A tyrosine on a loop of the target, a DUF3768 domain-containing protein from Brevundimonas, is touched by both chains of the starting antibody Fv. The rest of the site includes two arginines on a helix and strands that mix aromatic and charged residues.

Target: MSDDRRARICALNDQLRCNHIGGRIVLTPGVVDRGQAFLLTALDAIRRFDEFNEGCDPYGERDFGAITIGSDRLFWKIDYYDQSLTSAAVDPAEETGCVRVMTVMLAAEY

Starting design: VH: EVQLVQSGAEVKKPGESLKISCKGSGYTFTYYFIGWVRQMPGKGLEWMGIIDPDDSVTRYSPSFQGQVTISADKSISTAYLQWSSLKASDTAMYYCARFAGRNPHRGLDIWGQGTMVTVSS VL: DIQMTQSPSTLSASVGDRVTITCRASQSVIGYIAWYQQRPGKAPKLLIYKAYNLQSGVPSRFSGSGSGTEFTLTISSLQPDDFATYYCQHNSPLSPQLTFGQGTKVEIK

A model of the two together, with the target as the first chain:
């Protein structure tokens, strides 16, 4: 049974989001400023995130979400880069040649 | 060279069918989404819809749902925009364009030259 | 859907002028704005993606800024080739419709 390319992209995104494997995690200054306890709570909420639907995930790649920690609204997103970090990855369904980056940010920063 | 080449201009009458094409070259066609954009004469750009040419999954703007068909034939690296029954209000320039990277968040980095469709009695 | 409103609709400018075009979204797009240039009779060309990032091959006189719901495209010193119509488009994952602004025409004064 051949795998759907979209399904492979989702699996790699979930691996990064849930297990912190297969990519890089980048934190914005606002997230860093909140301290380690806040960060761990946010990463746990991102790991548990399951609101992938037509309104929040219209292209079916499981690459974006919003969470709330206390009074702070955060976004997380996954981007796909080539090895030089200058362009989009050619094939995000393949780990070779793709640098997957998850960014965690405060909504207020953006 | 990475490019999208569209089929030539069309002059049609109301009620006729039409299928215009968008052929990709210089890159792996199935790795990138293709979008369609309408521009009525003297007007701005309008988003029509998107296709993943790898599995032909499509999404349409509500204004165009049921009005056109977006399709692709990955064996010949070609996407299509099709009408079953043209109206005079379909007179416009139609562009295909490729999204930068796999998801749409990086914008449309390669555009076809456009296909002018004129529908008049 | 997220509506995109550009201002001004038209501006007149001379070569060498600094030009600023504004795009407002009806809700936050979290920096997912692209800017396009369309010269008369030509297909659009991507200038800026994700609000700030200059597309490869685009001259450095073009720049993007903004956050939340308000974004700008700036041309630091207008050149003859820059007389064109400019469009913003959101590419936000918060909405499935990738709507364009209505356009800003930059005309020679």
């Amino acid at each position: 049974m051949s795998d759907d390319r979209r399904a492979r992209i989702c699996a790699l995104n979930d691996q990064l989001r849930c297990n912190h494997i297969g990519g890089r995690i980048v934190l914005t200054p606002g997230v860093v400023d909140r301290g380690q306890a806040f960060l761990l709570t946010a990463l746990d909420a991102i790991r548990r995130f399951d609101e992938f639907n037509e309104g929040c995930d219209p292209y079916g790649e499981r690459d974006f979400g919003a969470i709330t920690i206390g009074s702070d609204r955060l976004f997380w997103k996954i981007d796909y880069y080539d090895q030089s970090l200058t362009s989009a990855a050619v094939d995000p369904a393949e780990e070779t040649g793709c640098v997957r980056v998850m960014t965690v940010m405060l909504a207020a920063e953006y | 060279e990475v490019q999208l080449v569209q089929s030539g201009a069309e002059v049609k009458k109301p009620g006729e069918s039409l299928k215009i094409s968008c052929k990709g070259s210089g890159y792996t066609f199935t790795y990138y989404f293709i979008g369609w954009v309408r521009q009525m004469p003297g007007k701005g750009l309008e988003w029509m819809g998107i296709i993943d040419p790898d599995d032909s999954v499509t999404r349409y703007s509500p204004s165009f749902q049921g009005q056109v068909t977006i399709s692709a034939d990955k064996s010949i690296s070609t996407a299509y925009l099709q009408w079953s029954s043209l109206k005079a209000s379909d007179t416009a320039m139609y562009y295909c364009a490729r999204f930068a990277g796999r998801n749409p968040h990086r914008g449309l980095d390669i555009w076809g030259q456009g296909t002018m469709v004129t529908v008049s009695s | 859907d997220i509506q995109m409103t550009q201002s001004p609709s038209t501006l007149s400018a001379s070569v060498g002028d600094r030009v600023t075009i504004t795009c407002r979204a009806s809700q936050s797009v979290i920096g997912y704005i692209a800017w396009y240039q369309q010269r008369p009779g030509k297909a659009p060309k991507l200038l800026i993606y994700k609000a700030y990032n200059l597309q490869s091959g685009v001259p450095s006189r073009f720049s993007g800024s903004g956050s939340g719901t308000e974004f700008t495209l700036t041309i630091s010193s207008l050149q003859p080739d820059d007389f064109a119509t400019y469009y913003c488009q959101h590419n936000s994952p918060l909405s499935p419709q990738l709507t364009f602004g209505q356009g800003t025409k930059v005309e020679i004064k």

The complexes are computer models, and the binding outcomes are predictions drawn from them, not measurements. Numbering is sequential along each chain, and residues without a heavy-chain or light-chain label belong to the target. Each design is built on the best so far, called the reference, and its substitutions carry forward only if it replaces that reference.

The first design makes light-chain Y32F in CDR-L1, where the tyrosine rests against K77. What happens to predicted binding is that it goes down. The variant cannot be placed confidently on the target, so no contact explains the cost of removing the hydroxyl in this background.

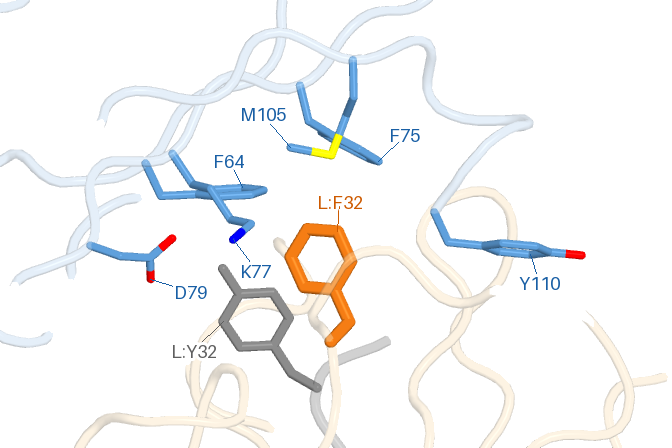
Light-chain Y32F near target K77 and D79, with the old side chain gray, the new one orange and target residues blue. The close-ups each come from a single predicted structure, whose polar contacts are dashed; the text goes by what most predictions agree on, which may be fewer bonds.

Light-chain G31S changes the neighboring glycine, which has no steady target contact. Taken on its own, it is predicted to disfavor binding. No reliable pose emerges, so a need for glycine's backbone freedom is only a guess.

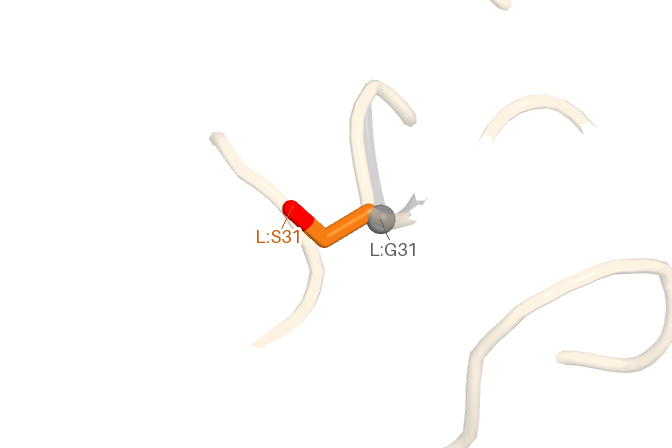
Light-chain G31S laid onto the earlier design's pose, with no target residue close enough to draw.

In CDR-H3, heavy-chain P104V and R106D replace a proline lying against Y59 and an arginine lying against A88. The predicted verdict on the pair is affinity-enhancing, and it becomes the reference. The valine keeps the Y59 contact, the aspartate only grazes A88, and heavy-chain H105 now meets K77. The loop may have settled differently, but neither substitution can be credited alone.

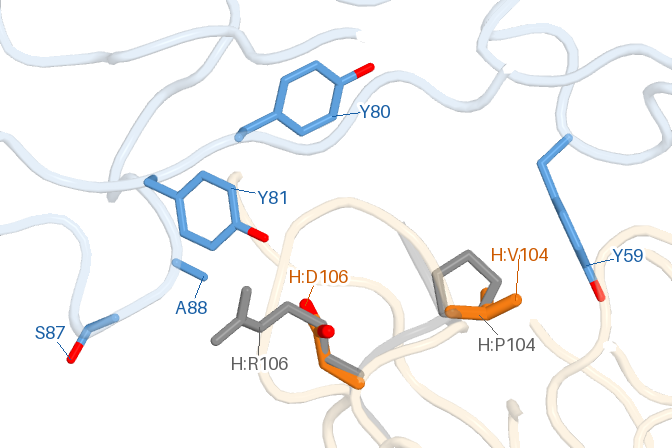
Heavy-chain P104V and R106D with target Y59, Y81 and A88.

Heavy-chain D55H removes a CDR-H2 aspartate that forms a salt bridge with R6. The binder carrying it falls far below the reference in predicted binding. Its pose is uncertain, but losing the negative charge opposite R6 is a likely cause.

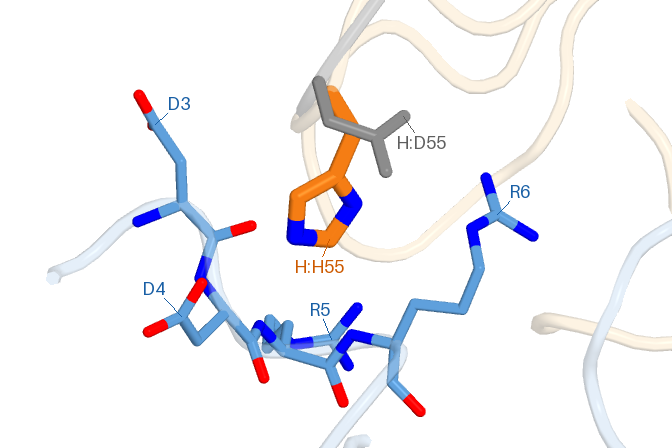
Heavy-chain D55H laid onto the earlier design's pose, near target D4, R5 and R6.

Heavy-chain R102I comes paired with light-chain L98Q. The CDR-H3 arginine lies against I9, Y80 and P92 and forms a salt bridge with E61, while the CDR-L3 leucine brushes Y59. Following these substitutions, the binder is expected to bind much more weakly, and no dependable pose is found. The well-connected arginine seems the greater loss, though the pair cannot separate the two.

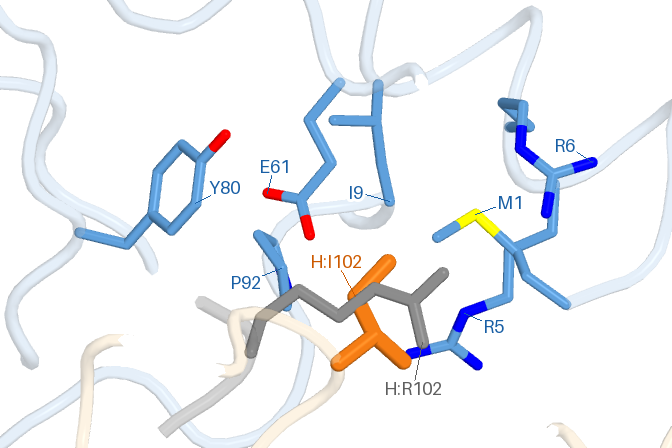
Heavy-chain R102I among target I9, E61, Y80 and P92.

Heavy-chain Y32T and D54Y alter a CDR-H1 tyrosine that skims V90 and a CDR-H2 aspartate that skims S2 and R5. With both in place, predicted binding drops. The new tyrosine leans on R5, and the threonine finds no steady partner. Losing either an acid near R5 or a ring that supports CDR-H1 could be responsible.

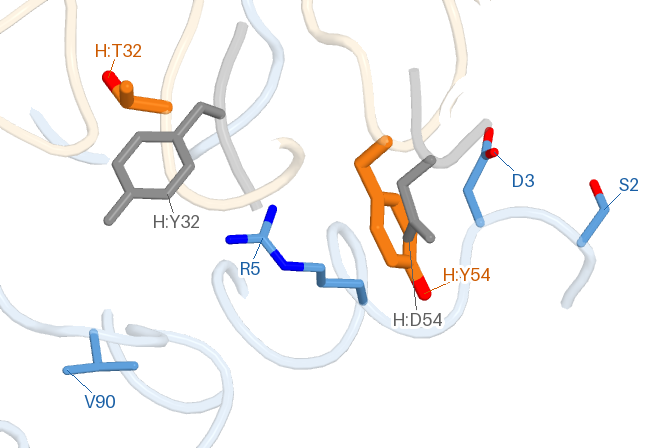
Heavy-chain Y32T and D54Y with target S2, R5 and V90.

Heavy-chain V104I lengthens the CDR-H3 side chain that touches Y59. By itself, it appears binding-neutral in the models, so the valine stays. Isoleucine keeps the contact, while light-chain P96 loses its backbone hydrogen bond to Y59. The extra carbon seems to offer no net benefit.

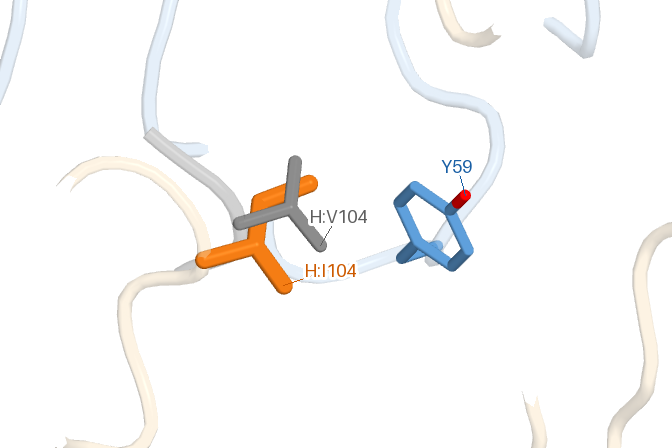
Heavy-chain V104I beside target Y59.

Heavy-chain D106F puts a ring where the CDR-H3 aspartate hardly reaches A88. The prediction is affinity-enhancing, and this design becomes the reference. Phenylalanine spreads across Y81, S87 and A88, probably burying surface that a short, charged side chain leaves exposed. The gain comes even though light-chain P96 loses its hydrogen bond here too.

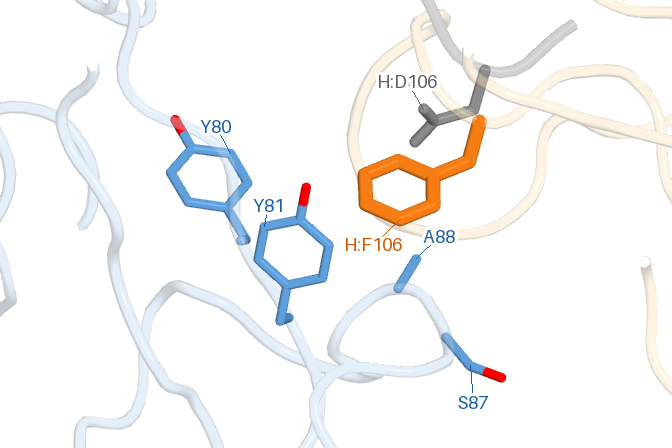
Heavy-chain D106F with target Y81, S87 and A88.

Light-chain P93V replaces a CDR-L3 proline seated against F64 and K77. This binder is predicted to underperform the reference by a wide margin. It has no trustworthy pose, but proline's ring may hold the loop in a shape that valine cannot maintain.

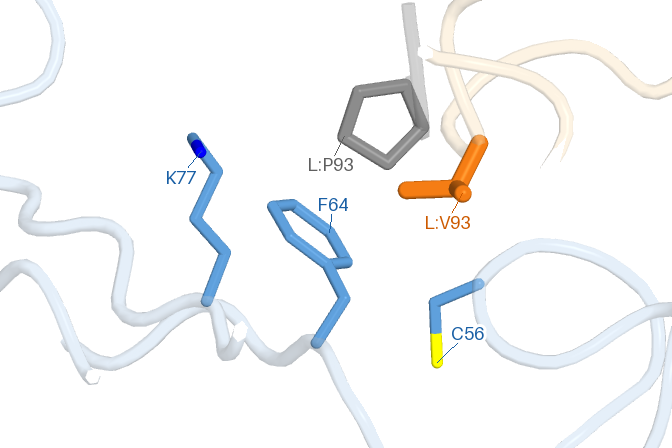
Light-chain P93V near target C56, F64 and K77.

Light-chain S28G removes a CDR-L1 serine that hydrogen-bonds to the backbone of Y110. Afterward, the binder is predicted to bind about as strongly as before, and the reference stands. Glycine makes only glancing contact, which suggests that the bond to the target's last residue contributes little.

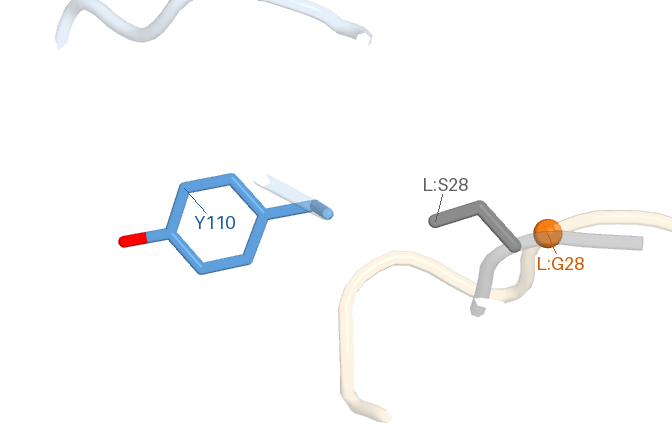
Light-chain S28G beside target Y110.

Heavy-chain A100K and light-chain L98I change a CDR-H3 alanine in slight contact with A88 and the leucine that brushes Y59. Modelled binding goes down. The lysine lies along S87 and A88 and hydrogen-bonds to S87, while the isoleucine still only brushes Y59. These contacts do not explain the decline, and either substitution could cause it.

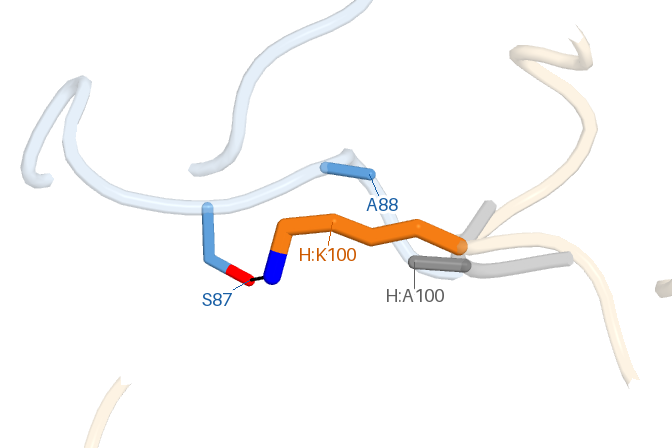
Heavy-chain A100K with target S87 and A88.

Heavy-chain R59W exchanges the CDR-H2 arginine that rests on P58. On its own, it is predicted to disfavor binding strongly. Tryptophan contacts Y59 instead, and the light chain loses contacts with F75, K77 and D79. The bulky ring may shift how the whole Fv sits.

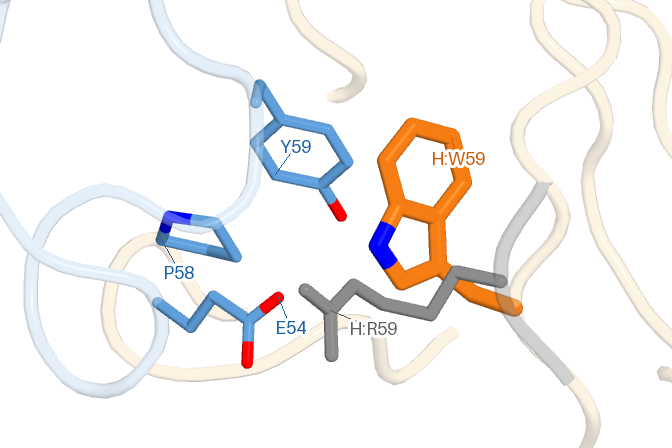
Heavy-chain R59W with target E54, P58 and Y59.

Heavy-chain N103Y enlarges a CDR-H3 residue that touches Y80. Its computed effect is affinity-reducing. The tyrosine hydrogen-bonds to K77, D79 and the backbone of I78, but heavy-chain R102 loses its packing against E61 and P92. Disturbing that neighbor probably costs more than the new bonds return.

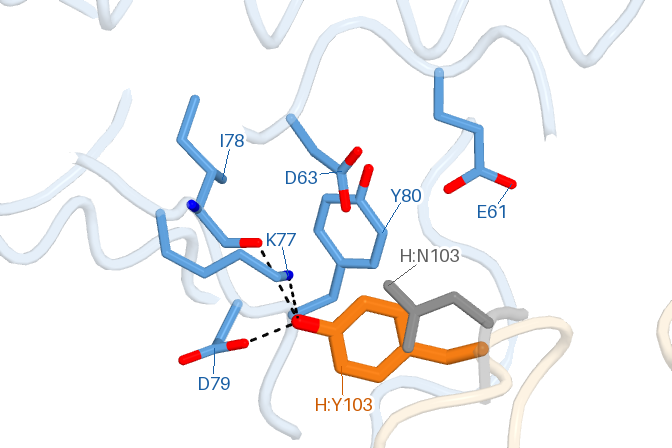
Heavy-chain N103Y among target K77, I78, D79 and Y80.

Heavy-chain G101Y adds a ring to a CDR-H3 glycine that just reaches A88 and A89. The resulting binder trails far behind the reference in predicted binding. Tyrosine hydrogen-bonds to R5 and takes over the I9 and P92 contacts of heavy-chain R102, apparently displacing a better-suited side chain.

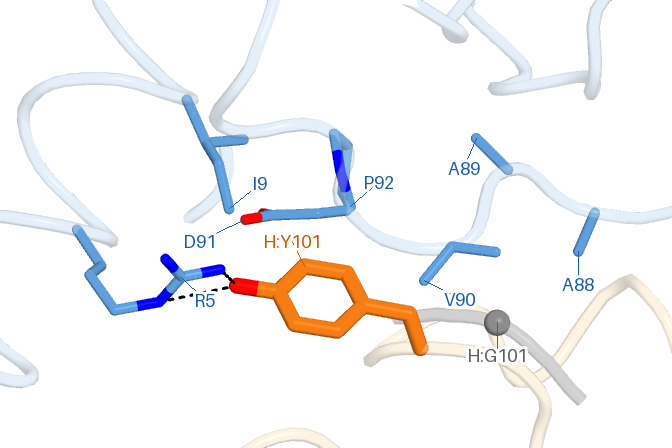
Heavy-chain G101Y with target R5, I9 and P92.

Heavy-chain H105K and F106D replace a histidine hydrogen-bonded to K77 and the phenylalanine covering Y81, S87 and A88. Following this pair, predicted binding is much weaker. Lysine gains a salt bridge with D63, but aspartate retains only A88. Losing the ring probably contributes, given its earlier benefit alone, while the lysine's own effect is unknown.

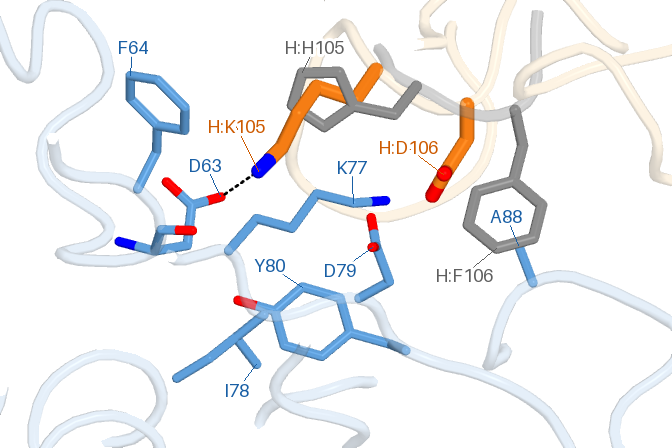
Heavy-chain H105K and F106D with target D63, K77 and A88.

Heavy-chain I50P changes a CDR-H2 residue bordering Y59. Predicted binding stays roughly put, and the isoleucine is retained. Proline also touches Y59, so a smaller nonpolar side chain seems sufficient here.

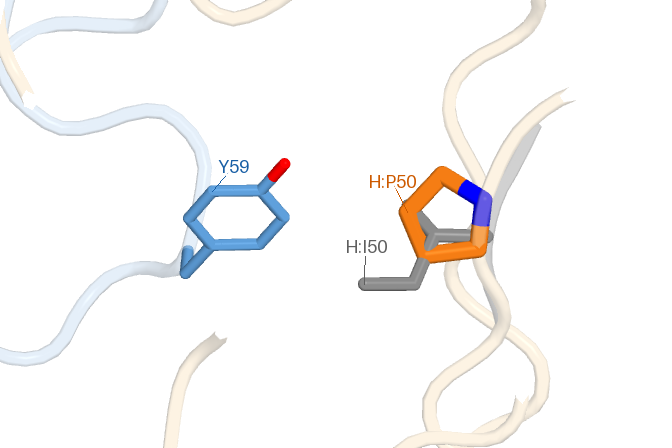
Heavy-chain I50P beside target Y59.

Light-chain Y32F is now made on the current reference, where the tyrosine touches K77 and hydrogen-bonds to D79. Taken alone, it is predicted to favor binding, and this design becomes the reference. Phenylalanine keeps K77 and releases D79. Heavy-chain V57 gains contact with R6, heavy-chain R59 reaches E54, and heavy-chain N103 bonds to the backbone of I78. Because the same substitution lowers predicted binding in the starting design, its value appears to depend on the altered CDR-H3.

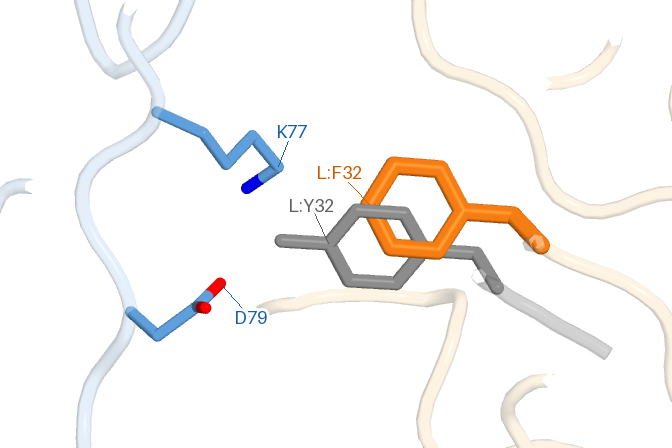
Light-chain Y32F with target K77 and D79.

Heavy-chain G101W places tryptophan at the CDR-H3 glycine that grazes A88. The prediction is sharply affinity-reducing. No convincing pose results, but together with the tyrosine variant this suggests that a large ring does not fit beside heavy-chain R102.

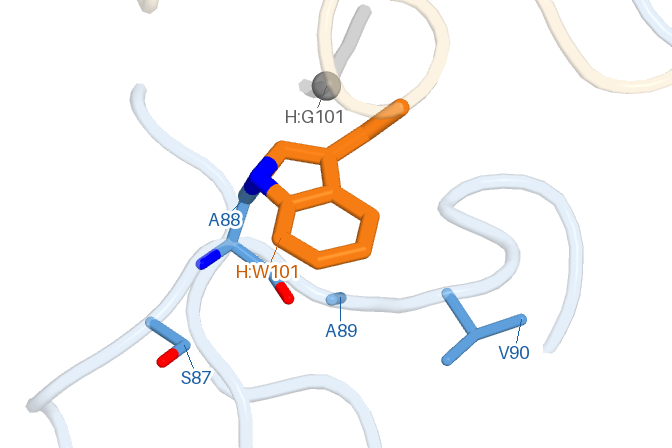
Heavy-chain G101W near target A88, A89 and V90.

The best design overall carries heavy-chain P104V and R106F with light-chain Y32F. It is predicted to bind far better than the start, and its interface is modelled with confidence.

Final design: VH: EVQLVQSGAEVKKPGESLKISCKGSGYTFTYYFIGWVRQMPGKGLEWMGIIDPDDSVTRYSPSFQGQVTISADKSISTAYLQWSSLKASDTAMYYCARFAGRNVHFGLDIWGQGTMVTVSS VL: DIQMTQSPSTLSASVGDRVTITCRASQSVIGFIAWYQQRPGKAPKLLIYKAYNLQSGVPSRFSGSGSGTEFTLTISSLQPDDFATYYCQHNSPLSPQLTFGQGTKVEIK

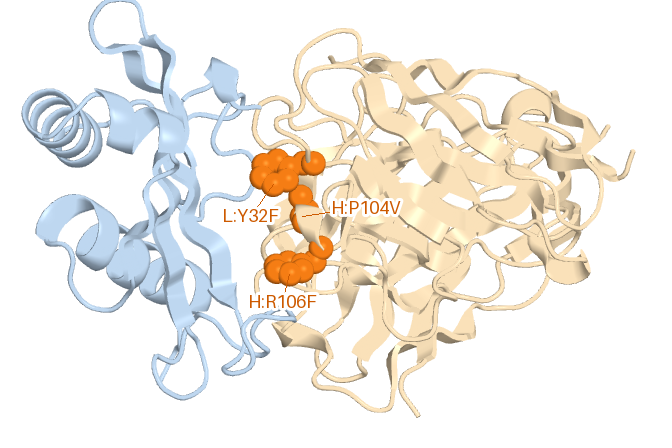
The final complex, with the target pale blue, the binder pale orange and side chains that differ from the start as orange spheres.

Against this target, the predictions favor matched charges alongside nonpolar packing. Acidic heavy-chain D52 and D55 face R6, heavy-chain R59 pairs with E54 beside P58, and heavy-chain R102 pairs with E61 while lying across I9, Y80 and P92. Heavy-chain F33, I50 and V104 surround Y59, with some latitude in nonpolar shape at the latter two. Polar heavy-chain N103 and H105 supply hydrogen bonds around D79.

The models prefer phenylalanine at heavy-chain 106, over Y81, S87 and A88. With that CDR-H3, they also prefer it at light-chain 32, against K77. They favor keeping light-chain P93 against F64 and the glycines at heavy-chain 101 and light-chain 31. They disfavor removing the acid at heavy-chain 55 and placing large rings at heavy-chain 59, 101 or 103, where new contacts come at the expense of established ones.